# Tuning a nanobody against PilT, one side chain at a time

The starting design was a 115-residue nanobody modelled against a mostly helical patch of PilT, a twitching motility protein from Pseudomonadota. All structures and binding effects described here were predicted by computer, and none was measured.

Target sequence: MRVVVDTNVLLSGLMYPTSTPGRIVAAWRNAAFELVLTRAQLTEIARVLSYPKIARVLCWDPDQSERFLKQLYLRSVMVPLPESLPAEVPADPDDSPILSSLLVARAEYLVTGDSDLLALKDRYPILAPQAFVALL

Starting nanobody: QLQLVESGGGLVQAGGSMRLSCAASRNIESYIMGWHRQAPGKQRELVAKITDDEAEYADSVKGRFTISRDNTKNTVYLQMNSLKVEDTAVYYCAAFDLDRIYLYWGQGTQVTVSS

In silico complex, binder last:
Amino acid sequence: MRVVVDTNVLLSGLMYPTSTPGRIVAAWRNAAFELVLTRAQLTEIARVLSYPKIARVLCWDPDQSERFLKQLYLRSVMVPLPESLPAEVPADPDDSPILSSLLVARAEYLVTGDSDLLALKDRYPILAPQAFVALL
Amino acid sequence: QLQLVESGGGLVQAGGSMRLSCAASRNIESYIMGWHRQAPGKQRELVAKITDDEAEYADSVKGRFTISRDNTKNTVYLQMNSLKVEDTAVYYCAAFDLDRIYLYWGQGTQVTVSS
Repeated sequence: MRVVVDTNVLLSGLMYPTSTPGRIVAAWRNAAFELVLTRAQLTEIARVLSYPKIARVLCWDPDQSERFLKQLYLRSVMVPLPESLPAEVPADPDDSPILSSLLVARAEYLVTGDSDLLALKDRYPILAPQAFVALL
Repeated sequence: QLQLVESGGGLVQAGGSMRLSCAASRNIESYIMGWHRQAPGKQRELVAKITDDEAEYADSVKGRFTISRDNTKNTVYLQMNSLKVEDTAVYYCAAFDLDRIYLYWGQGTQVTVSS
């Protein structure tokens, strides 16, 4: 089962392991689904993990951040996005790339808490984090 | 700047074995190395990835293919056993630079599996 997970859900799951996002990250670590990633998502995660405030919340040294990023790349389906995105989110164009990755990767779900993306759930297989955890 | 050169491809009978090599122009210890393949008329697909000591494989090759690396020789290998006609493709070495979020590609080596 291939799943696109919003970058904020992944980051929240790292910072709060007992939360609903945290259960999603744990399910991924246990190989319960294949995580789809874009280069843009990986870049954003790497950037956020470099922030001193985030490193302190995680209690990670730089080696642990690098190890996580290696694992993220190793255990994810990396999806290249075309210049002409196959899907658009009119209410928030910045969400168009992640919605497009759902289509390009032929993923079964996109997991997000973003209300603009969730508003499209009648046209795309978009789930809130709690709804996705219920399927695990 | 990183250059990758694949070798070891060629013609092999179905059920046979073949080992591909990928020579890097510099130290590969910090890179996540991988093999991809592209069959005629198909999109390029992942075959295997390897970090320092952990590997991940596409489902289609699990149990038949093994990726390994020798950092002292700056070389990555793909051991391919129990080859099938559907394994026929151009095989590309790849190196992922985590610091730059960038993927380097080799030029590819042809593998042809005949029945």

Residues are numbered sequentially along each chain, not by an antibody scheme.

All three binding loops took part. In CDR1, I32 lay against target K70 and Y73. In CDR2, K49, T51 and E56 gathered around target L74, while K49 also hydrogen-bonded to the target backbone, E54 hydrogen-bonded to target Q71, and E56 formed a salt bridge with target R75. In CDR3, F96, L98 and I101 together covered target L42, E66, L69, K70 and Y73, and the backbone of I101 hydrogen-bonded to target R39.

Each variant was built on the current lead, the best design up to that point, and compared with it.

## E54R

In CDR2, arginine replaced the glutamate that hydrogen-bonded to target Q71. The variant's predicted affinity sank far below that of the starting design, and E54 stayed.

No reliable bound structure emerged, so any explanation is tentative. Reversing the charge near target R75 may have caused repulsion, and the longer side chain may have fitted poorly.

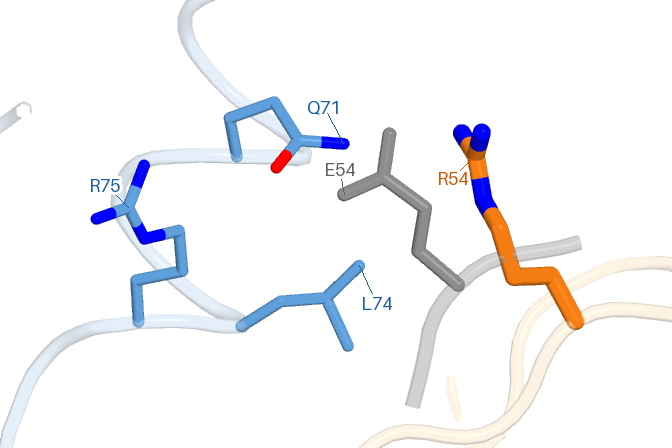
E54R beside target Q71, L74 and R75, with the old side chain in gray, the new one in orange and target residues in blue. Throughout, dashed lines are the polar contacts of just the one model drawn; the description keeps to bonds found in a majority of the models.

## L98Y

L98 in CDR3 rested against target E66, L69 and K70. With tyrosine in its place, computed affinity moved sharply downward, and the substitution was dropped.

The nanobody could not be placed on the target with confidence. A rigid aromatic ring was plausibly too bulky for this spot against the helix.

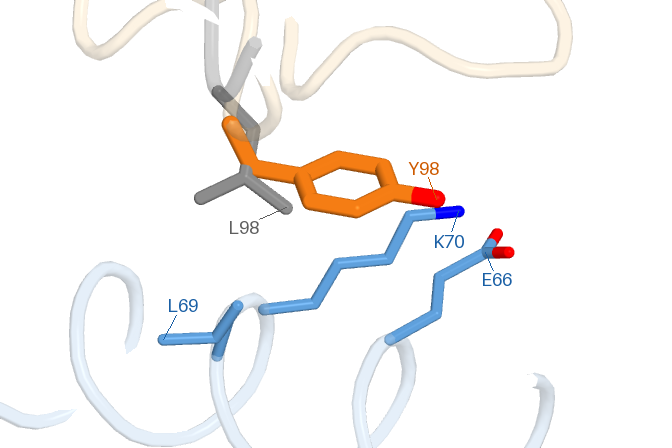
L98Y with target E66, L69 and K70.

## L103E

L103 in CDR3 only grazed target Y73, and this variant exchanged it for glutamate. Binding was predicted to be stronger than that of the starting design, making L103E the current lead.

The new carboxylate hydrogen-bonded to target Y73. Tyrosine offers a polar hydroxyl as well as a greasy ring, and this position seemed better placed to use the hydroxyl.

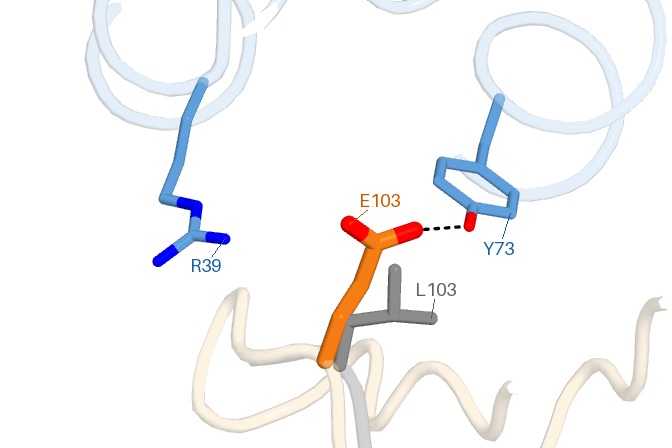
L103E near target R39 and Y73.

## I101L

I101 in CDR3, which leaned on target R39 and L42, became its isomer leucine. The binding prediction was a loss, so isoleucine remained.

Leucine touched target L42 and T43, and its backbone hydrogen-bonded to target R39. Those contacts do not obviously explain the decline, though isoleucine's branch near the backbone may have suited the surface better.

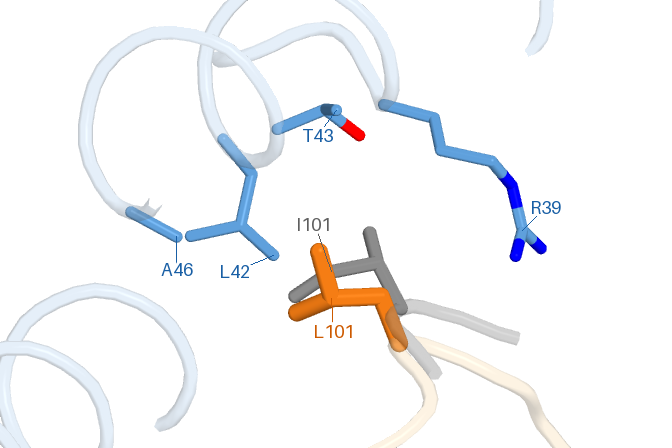
I101L among target R39, L42, T43 and A46.

## E103I

Isoleucine replaced the binder's E103, the hydrogen-bond partner of target Y73. With this substitution, binding was expected to be poorer, and the current lead kept its glutamate.

I103 lay against target Y73 without a hydrogen bond, and binder E54 picked up contact with target L74. Both leucine and isoleucine had now trailed glutamate, suggesting that a polar interaction was worth more here than hydrophobic contact.

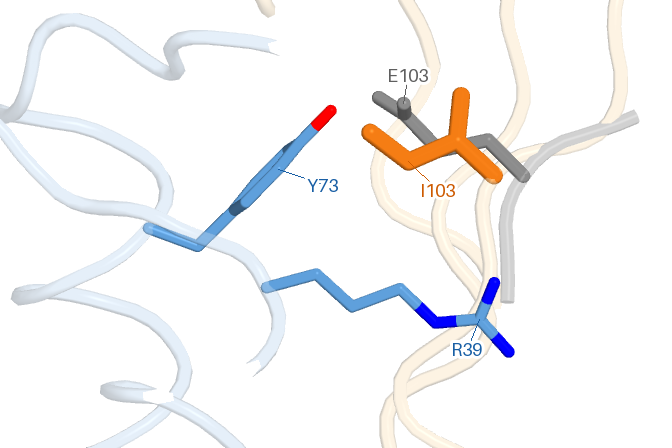
E103I beside target R39 and Y73.

## F96V

The ring of F96 in CDR3 sat against target L42 and Y73, and this variant swapped it for valine. Predicted affinity fell far below that of the current lead, which kept F96.

There was no dependable model of the complex. Valine was probably too short to span both target residues, leaving a gap in the hydrophobic part of the interface.

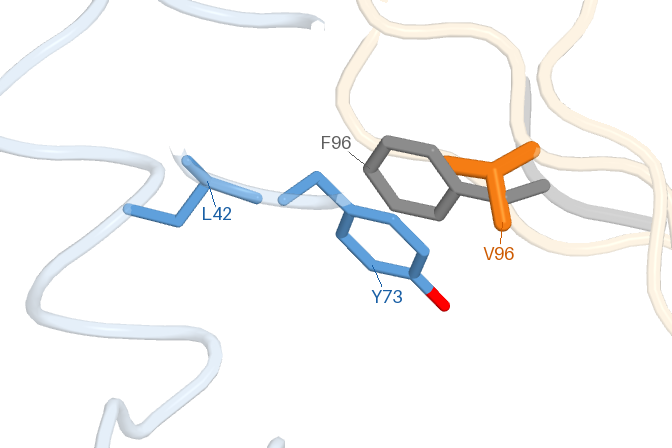
F96V with target L42 and Y73.

## T51L

T51 in CDR2, a small polar residue touching target L74, became leucine. The nanobody's modelled affinity moved upward, and T51L joined L103E in the current lead.

Leucine kept the contact with target L74 and also reached K70, whose long hydrocarbon stem can serve as a nonpolar surface. Elsewhere, the backbone of binder S30 gained a hydrogen bond to target K70, binder E54 met target L74, and binder E103 settled against target Y73. Fuller hydrophobic coverage likely helped, perhaps along with these adjustments.

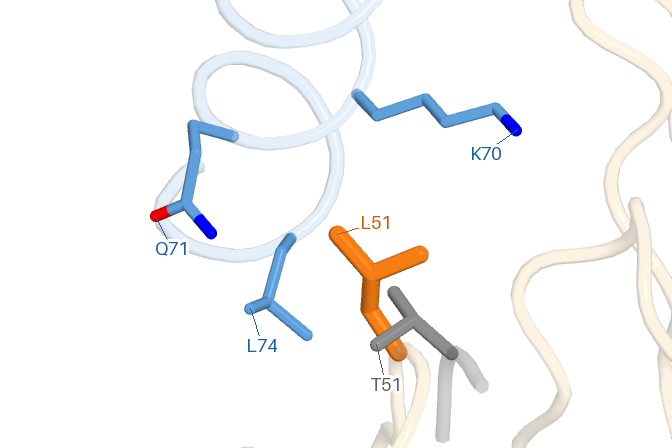
T51L near target K70, Q71 and L74.

## L98I

Isoleucine took the place of binder L98, which contacted target E66, L69 and K70. Computed binding was stronger than that of the current lead, and L98I was carried forward.

I98 retained those neighbors and added target L42, so moving the branch apparently improved the fit without adding bulk. Binder K49 gained a hydrogen bond to the backbone of target L74. Binder E103 formed a salt bridge with target R39 and lost its packing against Y73, though their hydrogen bond remained. Binder D99 also came close to target E66, another negative charge.

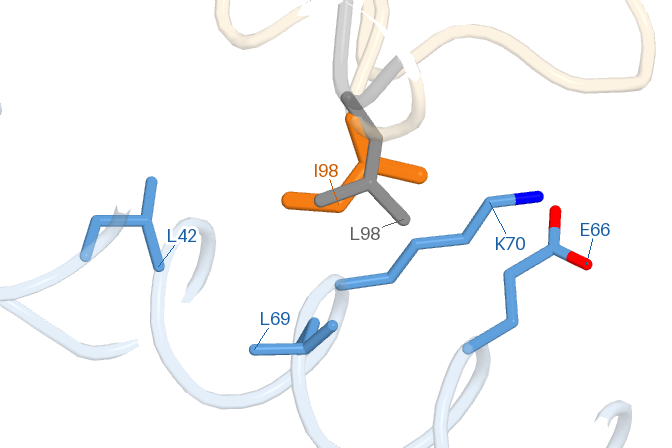
L98I among target L42, E66, L69 and K70.

## F96W

Tryptophan replaced binder F96 where it met target L42 and Y73. The prediction for binding was a large loss, and phenylalanine stayed.

The variant gave no trustworthy binding arrangement. With the smaller valine and the larger tryptophan both faring badly, the site appeared to be closely matched to a single phenyl ring.

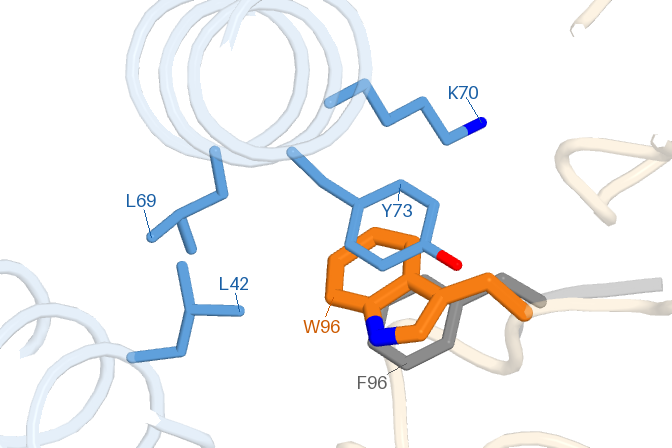
F96W with target L42, L69, K70 and Y73.

## E54T

Binder E54, still hydrogen-bonded to target Q71, was shortened to threonine. Binding was expected to be poorer with this substitution, so it was set aside.

T54 touched target L74 but made no bond to Q71, probably because its hydroxyl could not reach. A backbone hydrogen bond appeared between binder I101 and target R39, but it did not seem to compensate.

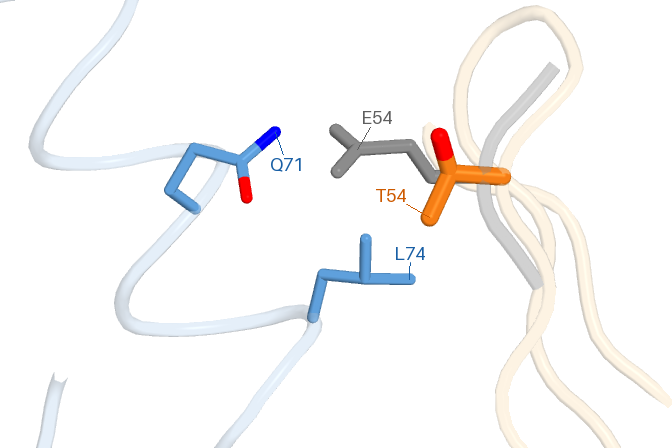
E54T beside target Q71 and L74.

## E103F

By now, binder E103 had both a salt bridge with target R39 and a hydrogen bond to target Y73. With phenylalanine there, predicted affinity dropped far below that of the current lead, and glutamate was retained.

The modelled complex was too uncertain to interpret. Phenylalanine can make neither polar interaction, and its bulk may have added a further penalty.

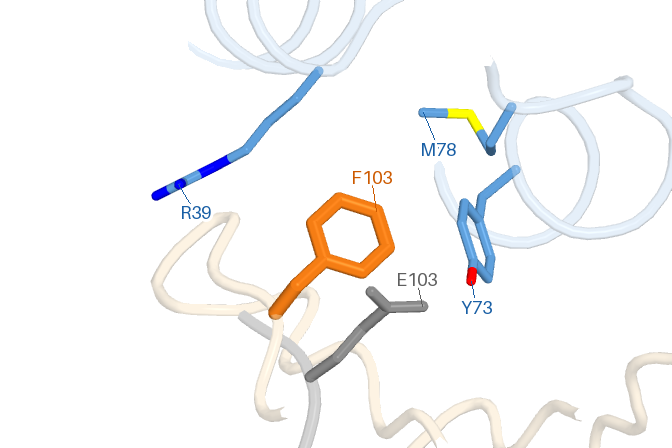
E103F near target R39, Y73 and M78.

## D99K

D99 in CDR3 sat near the similarly charged target E66, and this variant made it lysine. Computed affinity moved upward, and D99K became part of the current lead.

K99 lay along target E66 and formed a salt bridge with it. The reversal likely helped in two ways, by removing a repulsion and supplying an attraction, although this variant alone could not separate them.

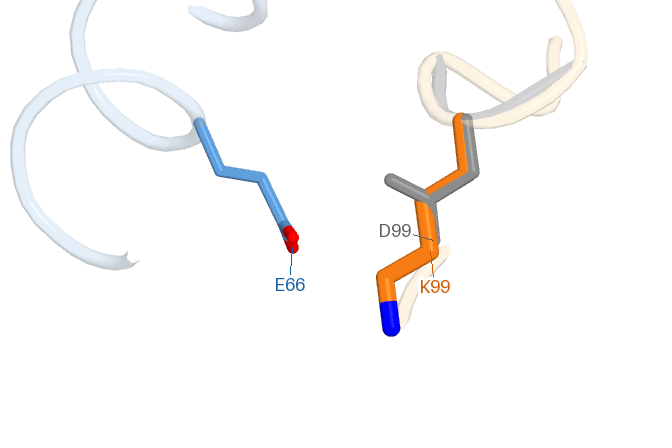
D99K beside target E66.

## E54Q

Glutamine, an uncharged residue of similar length, replaced binder E54 opposite its hydrogen-bond partner, target Q71. Predicted binding was on par with that of the current lead, which stayed unchanged.

Q54 preserved the bond to target Q71 and also touched L74. Read alongside the threonine and arginine variants, this suggested that suitable reach and hydrogen bonding mattered at this position, while the negative charge was dispensable.

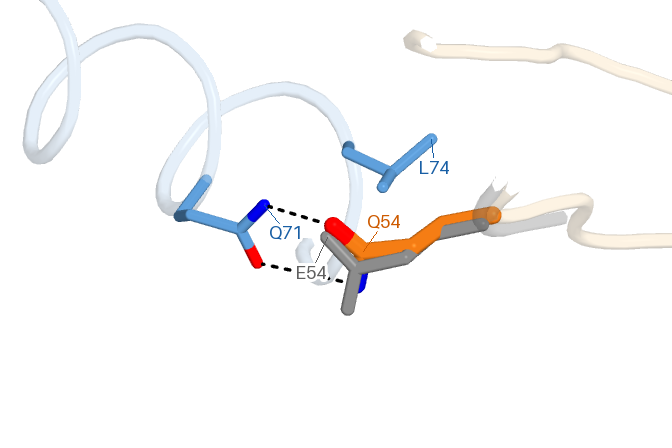
E54Q with target Q71 and L74.

## I32L

I32 in CDR1, nestled against target K70 and Y73, was changed to leucine. The computed effect on binding was a large loss, and isoleucine was kept.

Leucine contacted target Y73 and L74 but no longer K70. The effects extended into CDR3, where I98 lost target L42 and K99 lost both its packing and its salt bridge with target E66. A small change in shape may therefore have shifted how the nanobody sat.

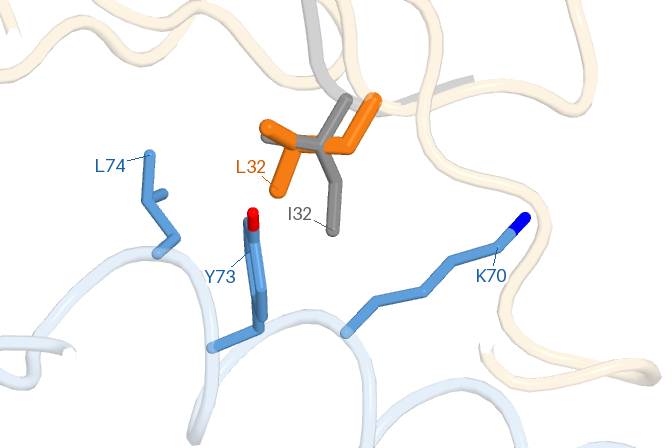
I32L among target K70, Y73 and L74.

## K49M

K49 in CDR2 hydrogen-bonded to the backbone of target Y73, L74 and S76 while resting on L74. With methionine substituted, binding was expected to be much poorer, so lysine stayed.

M49 lay against target Y73 and L74, but the hydrogen bonds were gone. Backbone carbonyls are often exposed where a helix gives way to a loop, and lysine's amino group probably satisfied them. Methionine has a similar shape but no side-chain donor.

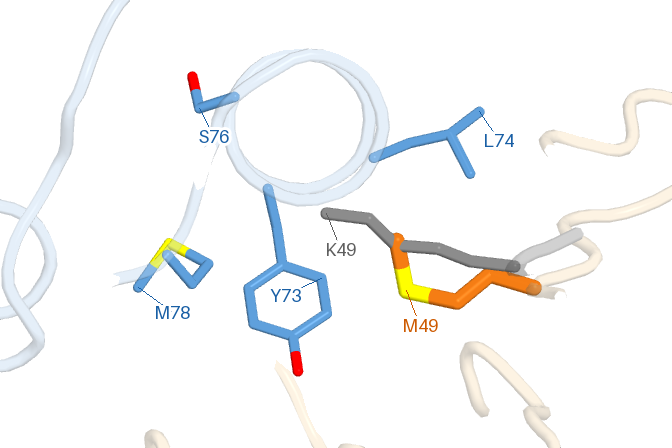
K49M near target Y73, L74, S76 and M78.

## I98K

Binder I98, in contact with target L42, E66, L69 and K70, became lysine. The variant's modelled affinity sank well below that of the current lead, a large drop that left I98 in place.

No convincing bound position was found. Although target E66 offered an opposite charge, burying an amino group beside two target leucines and near K70 probably cost more than it could return.

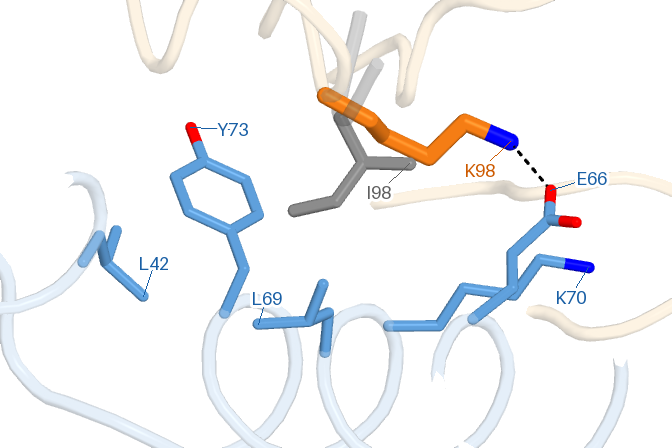
I98K among target L42, E66, L69, K70 and Y73.

## I101Y

Tyrosine replaced binder I101 against target R39 and L42. Predicted affinity moved steeply downward, and the substitution was not kept.

Y101 touched target L42 and A46, with a backbone hydrogen bond to R39. The contacts alone do not account for so large a loss. As with leucine here, a poorer match in shape is one possibility.

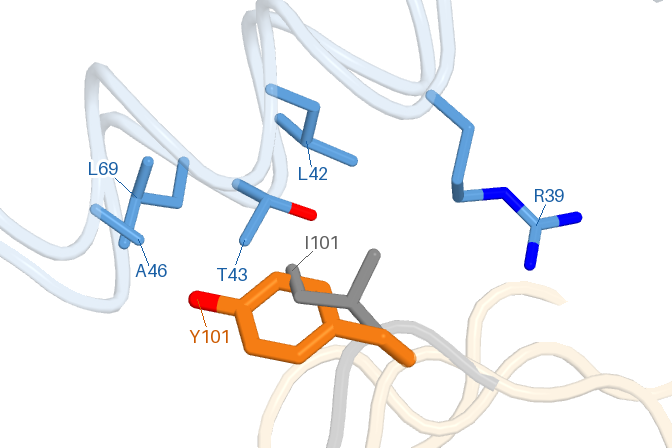
I101Y with target R39, L42, T43, A46 and L69.

## T51L+L98I+D99K+L103E

The best design overall carried T51L+L98I+D99K+L103E. Its predicted binding was far better than that of the starting design, and its interface was modelled with confidence.

Final nanobody: QLQLVESGGGLVQAGGSMRLSCAASRNIESYIMGWHRQAPGKQRELVAKILDDEAEYADSVKGRFTISRDNTKNTVYLQMNSLKVEDTAVYYCAAFDIKRIYEYWGQGTQVTVSS

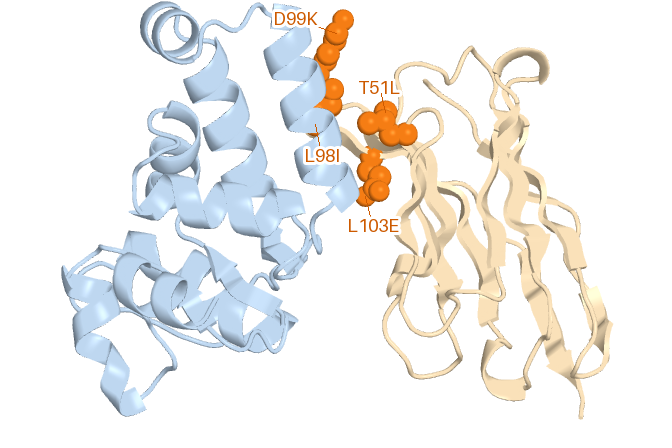
The whole final complex, with PilT in pale blue, the nanobody in pale orange and the side chains of T51L+L98I+D99K+L103E as orange spheres.

## What PilT wants from a binder

The predictions favored a closely fitted hydrophobic center over target L42, L69, K70, Y73 and L74. On the binder, that meant isoleucine at 32, 98 and 101, phenylalanine at 96 and leucine at 51. Exact shape appeared to count, since leucine ranked below isoleucine at all three isoleucine positions.

Around that center, they favored specific polar partners: lysine at binder position 49 for the target backbone at the helix end, glutamate or glutamine at 54 for target Q71, lysine at 99 for target E66, and glutamate at 103 for target R39 and Y73.

The binder choices to avoid, by these predictions, were tyrosine at 98 or 101, lysine at 98, valine or tryptophan at 96, threonine or arginine at 54, and aspartate at 99 facing target E66. Hydrophobic residues at 49 and 103 were also disfavored, apparently because nonpolar contact could not replace a well-placed hydrogen bond.